User: The target is a bacterial dienelactone hydrolase domain-containing protein: MLAADARIDPTRIAAQGHSRGGSAVLMAAVRAFADPIVGDLALAGVYAAYPWCGQQFLHPHVGGTVVRAIIGDRDEWCSVMAVQAQIRAMALTGADATIRVVPGAHHSFDRHEPVHPEPEARVSPNAPIEFLADDGSMIDPYTGVADPARTDLDQFRTAFRAGFAVVGAHLGGADDQPEVFRADMLDFHARALGR

The starting nanobody, numbered sequentially like the target, is: EVQLVESGGGLVQPGGSLRLSCAASGFSVFLATIAWFRQAPGKEREGVSGIVTVLSYTYYADSVKGRFTISSDNAKNTVYLQMNSLRPEDTAVYYCARGPGIKVIDLEPENFPYWGKGTLVTVSS

Here is the predicted structure of the unmutated complex.
């Protein structure tokens, strides 16, 4: 057992993450992954900003955790459709899970820096989703079988060999998008913490 | 190909400190469970510490709690074991291992399919 501080109560915490950090906070809500750490306690809320959802959960139960994702419909790094699917799957388990799609927004639209290219970015937003079994092993999308030897690099290699690789992507904000993000975020944290 | 390369072992006096490194390739440590094990001469390999990196969750064998700290540097794709207040009984070959997924995994050797070659730590006067 970690030397956990007994003063930390996850039911009084709303966690937030961006991009791959968005993946992390979504995973922290899923009971199969959270239960070994905190037992039946649950975070009050999870706010996932443009989360990478190329890995999803075989059993996406989140208990009482309130979940919200936000993503721009021009995000080239992370799939709007994958995020929609992940959030809907959580909602279908009975969770309060919602998504906001921001028209015209790119990856990292919460920043004040303008939209700009990353010409060497290697992305595959349209690649098949891979599911995580409850033990954290990846389910191969072509065999349907959980494979403890399969890694995220295997996932990327599979996507690249199948022709889903795209070189170059954009990120940054425009117009009032940073303010839209901030308002949505603060609104969620207030709701999740009972305000 | 999954590879784990340990380094940082050596000879140290009782009460001293060492930091071990586990450089990973073939996967992202951020999306993995990484653990440290050790094997003293004539003994079975035993779990020392684990980290579920994406969750920032760390756990330890009772024998090392408060003395050892596991951590990661995702930019370097490397996991560390900071070992403080070392004792002669900490003398062992230390191994880095990767679990079959990204979940808390009991620190039993049979639960970890990927292993480094180890680095020797000797705690002696």
């Amino acid at each position: 057992m970690l030397a956990a501080d007994a003063r930390i109560d996850p039911t009084r915490i709303a966690a937030q993450g961006h991009s791959r950090g968005g993946s992390a906070v979504l995973m922290a809500a899923v009971r199969a992954f959270a239960d070994p750490i905190v037992g039946d306690l649950a975070l009050a809320g999870v706010y996932a900003a443009y989360p990478w959802c190329g890995q999803q959960f075989l059993h996406p139960h989140v208990g009482g955790t309130v979940v919200r994702a936000i993503i721009g419909d021009r995000d080239e790094w992370c799939s709007v459709m994958a995020v929609q699917a992940q959030i809907r799957a959580m909602a279908l388990t009975g969770a309060d899970a919602t998504i906001r799609v921001v028209p015209g927004a790119h990856h990292s639209f919460d920043r004040h820096e303008p939209v700009h290219p990353e010409p060497e970015a290697r992305v595959s937003p349209n690649a098949p989703i891979e599911f995580l079994a409850d033990d954290g092993s990846m389910i191969d999308p072509y065999t349907g079988v959980a494979d403890p030897a399969r890694t995220d690099l295997d996932q990327f290699r599979t996507a690249f060999r199948a022709g889903f690789a795209v070189v170059g992507a954009h990120l940054g904000g425009a117009d009032d998008q940073p303010e839209v993000f901030r308002a949505d975020m603060l609104d969620f944290h207030a709701r999740a913490l009972g305000r | 190909e999954v590879q784990l390369v340990e380094s940082g072992g050596g000879l140290v006096q009782p009460g001293g400190s060492l930091r071990l490194s586990c450089a990973a390739s073939g996967f992202s440590v951020f999306l993995a469970t990484i653990a440290w094990f050790r094997q003293a001469p004539g003994k079975e390999r035993e779990g020392v510490s684990g980290i579920v990196t994406v969750l920032s969750y760390t756990y330890y064998a009772d024998s090392v709690k408060g003395r050892f700290t596991i951590s990661s540097d995702n930019a370097k794709n490397t996991v560390y074991l900071q070992m403080n207040s070392l004792r002669p009984e900490d003398t062992a070959v230390y191994y880095c291992a990767r679990g079959p997924g990204i979940k808390v995994i009991d620190l039993e050797p049979e639960n970890f399919p990927y292993w480094g070659k180890g680095t020797l730590v000797t705690v002696s006067s």

Advisor: Every structure and binding outcome here is computed, and none of these binders has been made or measured.

User: True or false: swapping the binder's P to L at position 100 and I to R at position 105 weakens binding.

Advisor: True, predicted binding weakens. In CDR3, P100 rests against target P148, while I105 has no steady partner. The variant cannot be placed reliably on the target, and neither swap can be blamed alone.

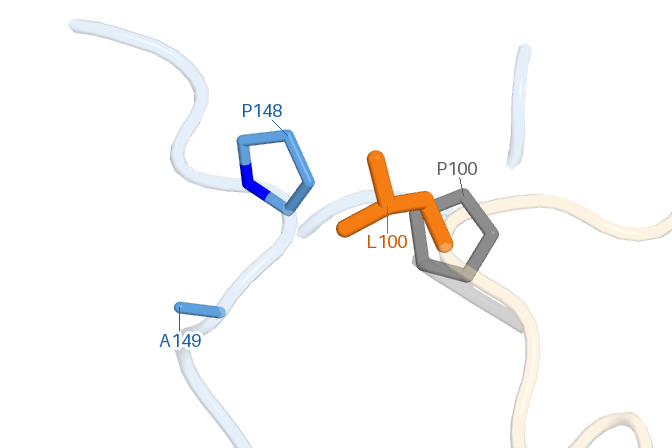
P to L at position 100, overlaid on the earlier pose, with the old side chain gray, the new one orange, and target P148 and A149 blue. Throughout, dashed lines are the polar contacts of just the one model drawn; the discussion ignores those that don't recur across predictions.

User: Does G to N at position 101 leave binding intact?

Advisor: No, it impairs predicted binding. This CDR3 glycine grazes target D135, G136 and S137. Asparagine leaves the binding mode uncertain, perhaps because there is little room for a side chain.

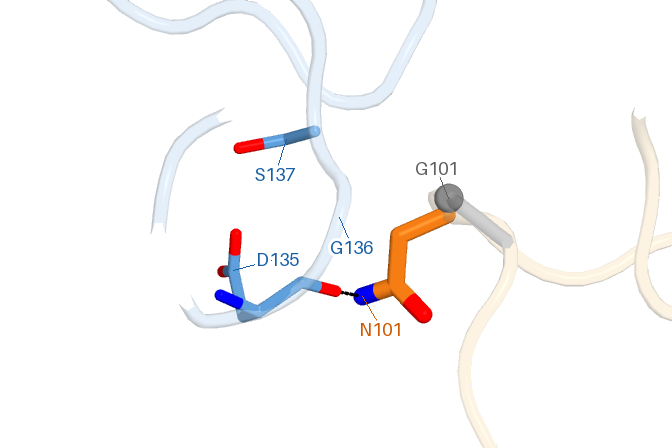
G to N at position 101, beside target D135, G136 and S137.

User: What happens to binding with L to Q at position 31?

Advisor: It likely goes down. L31 in CDR1 lies against target D152, and glutamine yields no dependable placement. The spot may prefer a nonpolar side chain despite that charged neighbour.

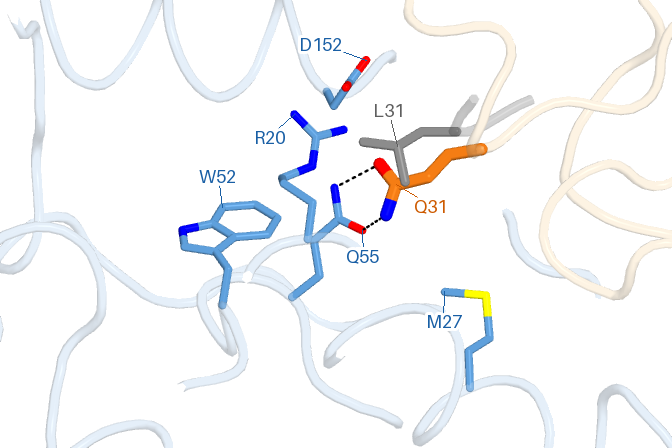
L to Q at position 31, near target R20, M27 and D152.

User: Comment on whether Y to S at position 57 favours or disfavours binding.

Advisor: It disfavours modelled binding. Y57 in CDR2 covers target I37. The variant's contacts are uncertain, but serine is probably too small and polar to shield that hydrophobic residue.

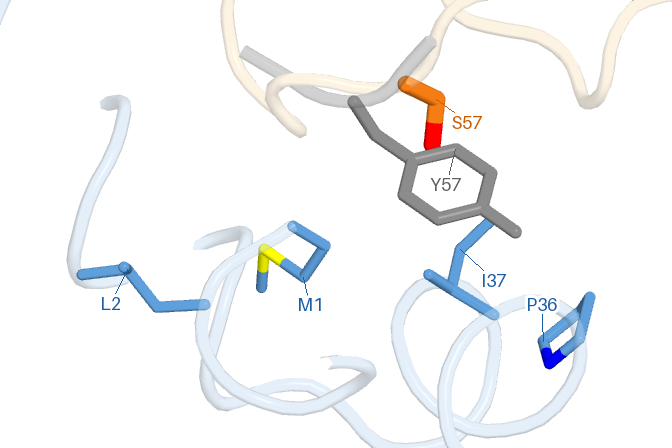
Y to S at position 57, near target P36 and I37.

User: True or false: combining L to T at position 55, Y to F at position 59 and P to L at position 100 weakens binding.

Advisor: True, it is predicted to weaken. In CDR2, L55 nestles among target M27, A28 and I37, while Y59 makes no lasting contact. No convincing complex emerges. Threonine may fill that patch poorly, but its effect cannot be separated from the other swaps.

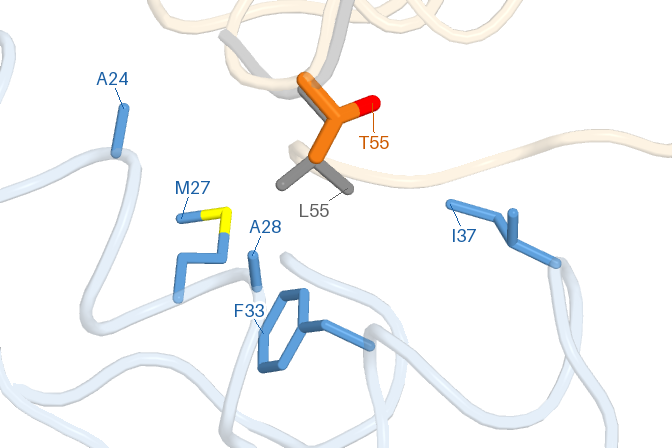
L to T at position 55, overlaid on the earlier pose, near target M27, A28 and I37.

User: Does P to G at position 100 leave binding intact?

Advisor: Yes, and predicted binding improves, making this the working design. Where proline presses on target P148, glycine only brushes it and S137. Binder I105 gains target P36, while binder L55 and V104 lose target I37. These contacts do not explain the gain; glycine's flexibility may let CDR3 settle better.

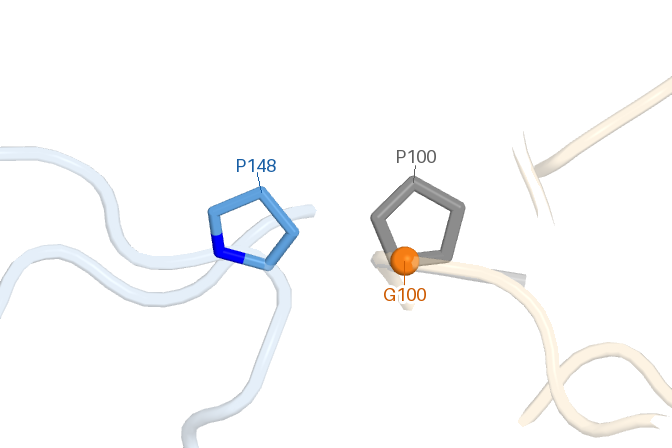
P to G at position 100, beside target P148.

User: What happens to binding with S to T at position 28?

Advisor: It likely goes up, and the swap is kept. This CDR1 residue retains its backbone hydrogen bond to target D152 and adds one from its side chain. Threonine's branching may hold the hydroxyl toward the carboxylate.

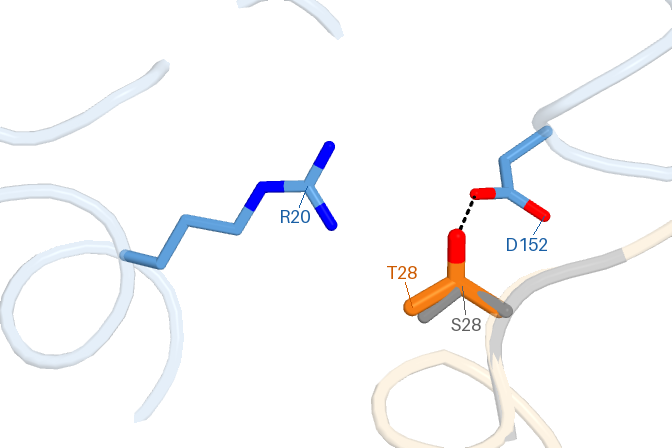
S to T at position 28, near target R20 and D152.

User: Does K to H at position 103 favour or disfavour binding?

Advisor: It strongly disfavours predicted binding. K103 in CDR3 leans on target F33 and hydrogen-bonds to the backbone of target D134. Histidine gives no trustworthy arrangement; in this version of the loop, it may lack the necessary reach.

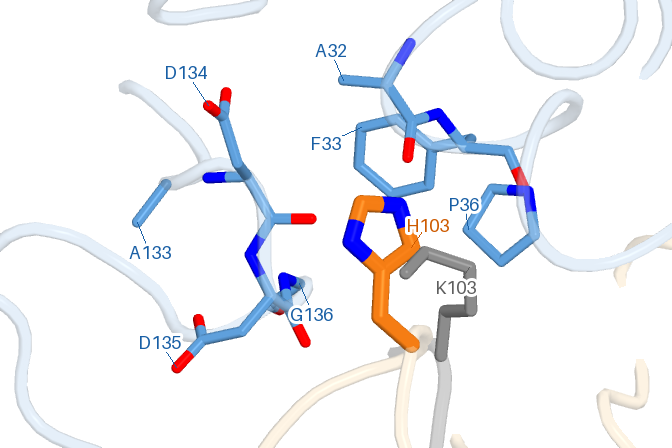
K to H at position 103, overlaid on the earlier pose, near target F33 and D134.

User: True or false: L to M at position 31 with I to F at position 102 makes a weaker binder.

Advisor: False, it is predicted to bind more strongly, and both swaps join the working design. M31 keeps target D152 and adds R20 and M27. F102 keeps target L132 and the backbone hydrogen bond with G136, and adds packing against M27, F33 and G136. Binder G101 also gains a backbone bond with target P148. Fuller hydrophobic packing probably helps, though either swap could be responsible.

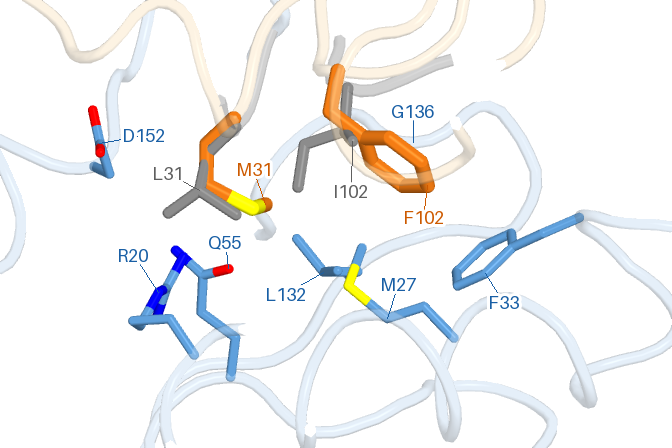
I to F at position 102 and L to M at position 31, near target R20, M27, F33 and L132.

User: Does F to T at position 102 leave binding intact?

Advisor: No, computed binding falls sharply. Threonine still touches and hydrogen-bonds to target G136, but loses M27, F33 and L132. Binder M31 also slips off target M27. A small polar group apparently cannot replace the ring in this hydrophobic patch.

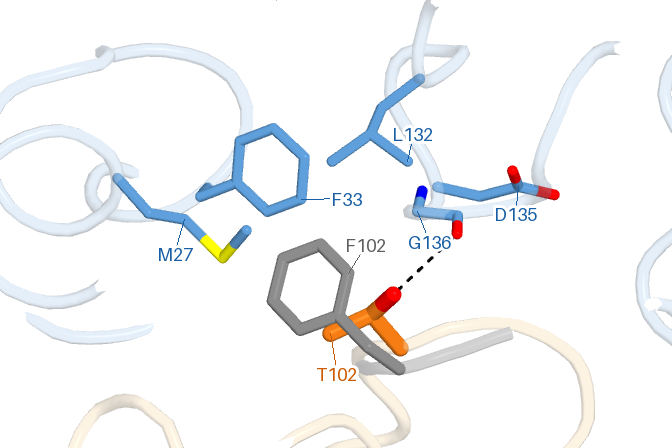
F to T at position 102, near target M27, F33, L132 and G136.

User: What happens to binding with Y to I at position 57 and Y to F at position 114?

Advisor: It likely drops. I57 still meets target I37, and F114 in CDR3 still meets target A149, but lacks the hydroxyl that bonds to its backbone. Binder R98 replaces G101 in bonding to target P148. Which swap does the harm is unclear.

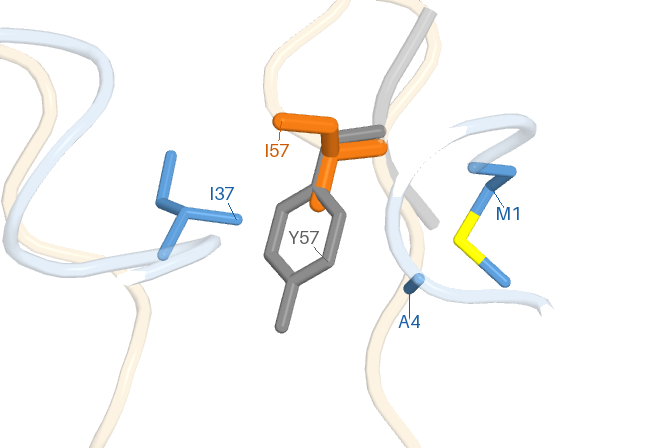
Y to I at position 57, near target M1, A4 and I37.

User: Comment on whether G to A at position 99 favours binding.

Advisor: It heavily disfavours binding in the prediction. G99 in CDR3 has no steady partner, and alanine only skims target P148. However, binder T28 and M31 stop packing against target D152, suggesting an indirect effect on how CDR1 sits in this design.

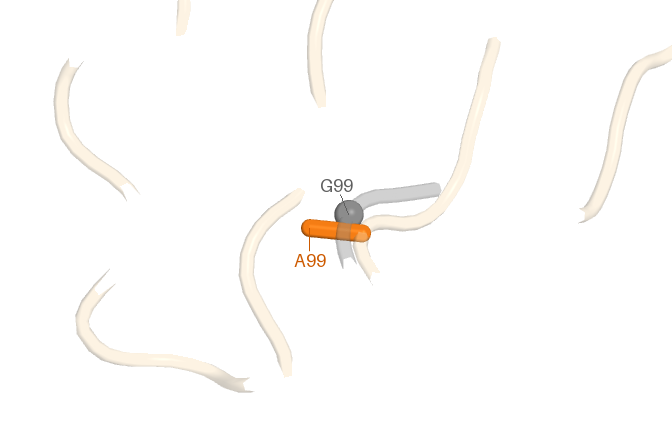
G to A at position 99, with no target residue close enough to draw.

User: True or false: T to I at position 28 weakens binding.

Advisor: True, predicted binding is far weaker. Isoleucine keeps the backbone bond to target D152 and reaches F156, but has no hydroxyl for the side-chain bond. Binder G26 and F27 also lose target T151. New packing seems a poor substitute for that polar anchor.

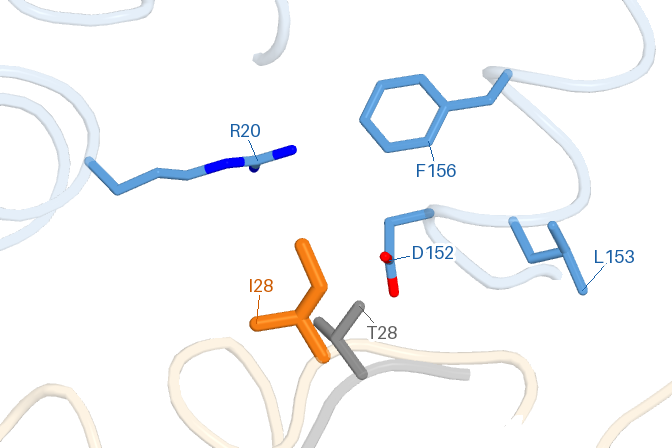
T to I at position 28, near target D152 and F156.

User: Do K to H at position 103, I to L at position 105 and Y to R at position 114 leave binding intact?

Advisor: Yes, modelled binding improves, and all three CDR3 swaps are kept. H103 trades lysine's packing on target F33 for a hydrogen bond to its backbone, and rests against target P36 and D135. L105 keeps target I37 but not P36, while R114 gives up target A149. Histidine alone fares badly in an earlier design, so its value seems to depend on its surroundings, and no single swap earns the credit.

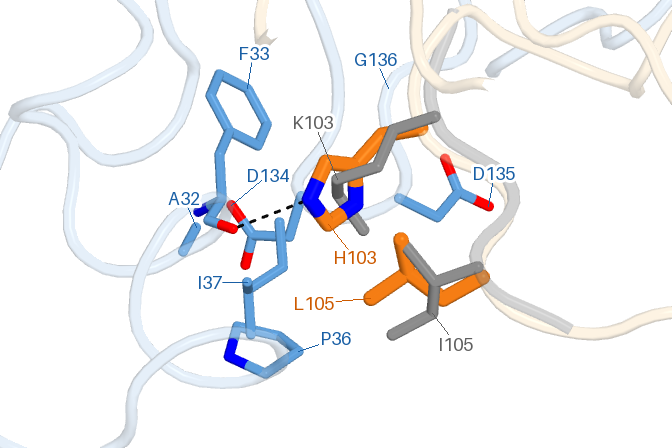
K to H at position 103 and I to L at position 105, near target F33, P36, I37 and D135.

User: What happens to binding with G to A at position 99 and D to S at position 106?

Advisor: It likely stays put, so the working design is unchanged. Alanine loses glycine's faint touch on target P148, and position 106, also in CDR3, has no steady contact either way. Binder T28 gains target L153, and binder H103 a backbone bond with target D135. The altered loop or the accompanying serine may explain why alanine is now tolerated.

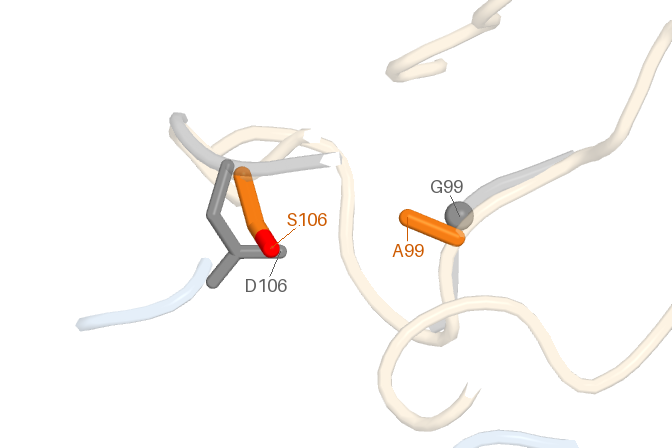
G to A at position 99 and D to S at position 106, with no target residue close enough to draw.

User: Do F to V at position 27, F to R at position 30 and Y to H at position 57 together favour or disfavour binding?

Advisor: They are expected to disfavour it greatly. Binder F27 sits on target T151, F30 on target R20 and A24, and Y57 on target I37. The variant has no reliable fit. Reduced packing or repulsion between the new arginine and target R20 could contribute.

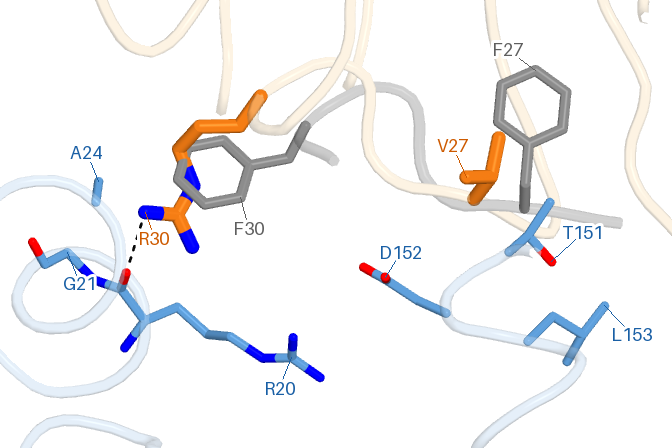
F to R at position 30 and F to V at position 27, near target R20, A24 and T151.

User: Which design is best overall?

Advisor: The working design carrying T28, M31, G100, F102, H103, L105 and R114. Its interface is confidently modelled, and its predicted binding is far better than the starting design's: EVQLVESGGGLVQPGGSLRLSCAASGFTVFMATIAWFRQAPGKEREGVSGIVTVLSYTYYADSVKGRFTISSDNAKNTVYLQMNSLRPEDTAVYYCARGGGFHVLDLEPENFPRWGKGTLVTVSS

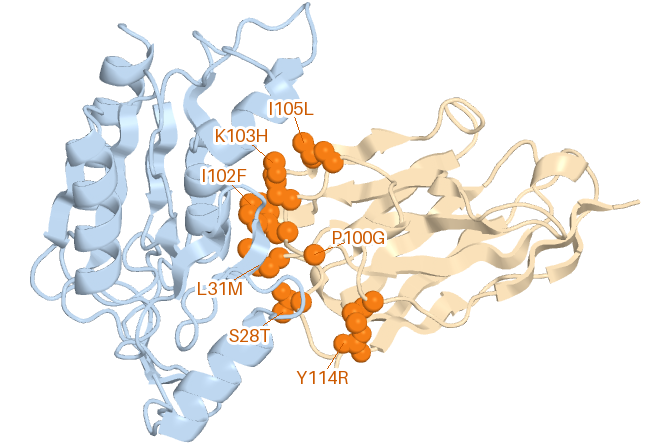
The whole final complex, with the target pale blue, the binder pale orange and side chains that differ from the start as orange spheres.

User: What does this target want from a binder?

Advisor: The predictions favour hydrophobic coverage edged with hydrogen bonds. In CDR1, that means threonine's hydroxyl at 28 for target D152, aromatics at 27 and 30, and a nonpolar residue at 31 for target M27. In CDR2, V54, L55 and Y57 cover target A24, M27, A28 and I37. In CDR3, they favour glycine at 100 and 101, an aromatic at 102 against target F33, and H103, L105 and R114 as a set.

They argue against losing the hydroxyl at 28, glutamine at 31, and small polar residues at 57 or 102. Swaps at 99 and 103 appear to depend on the rest of the design, so they need judging in context.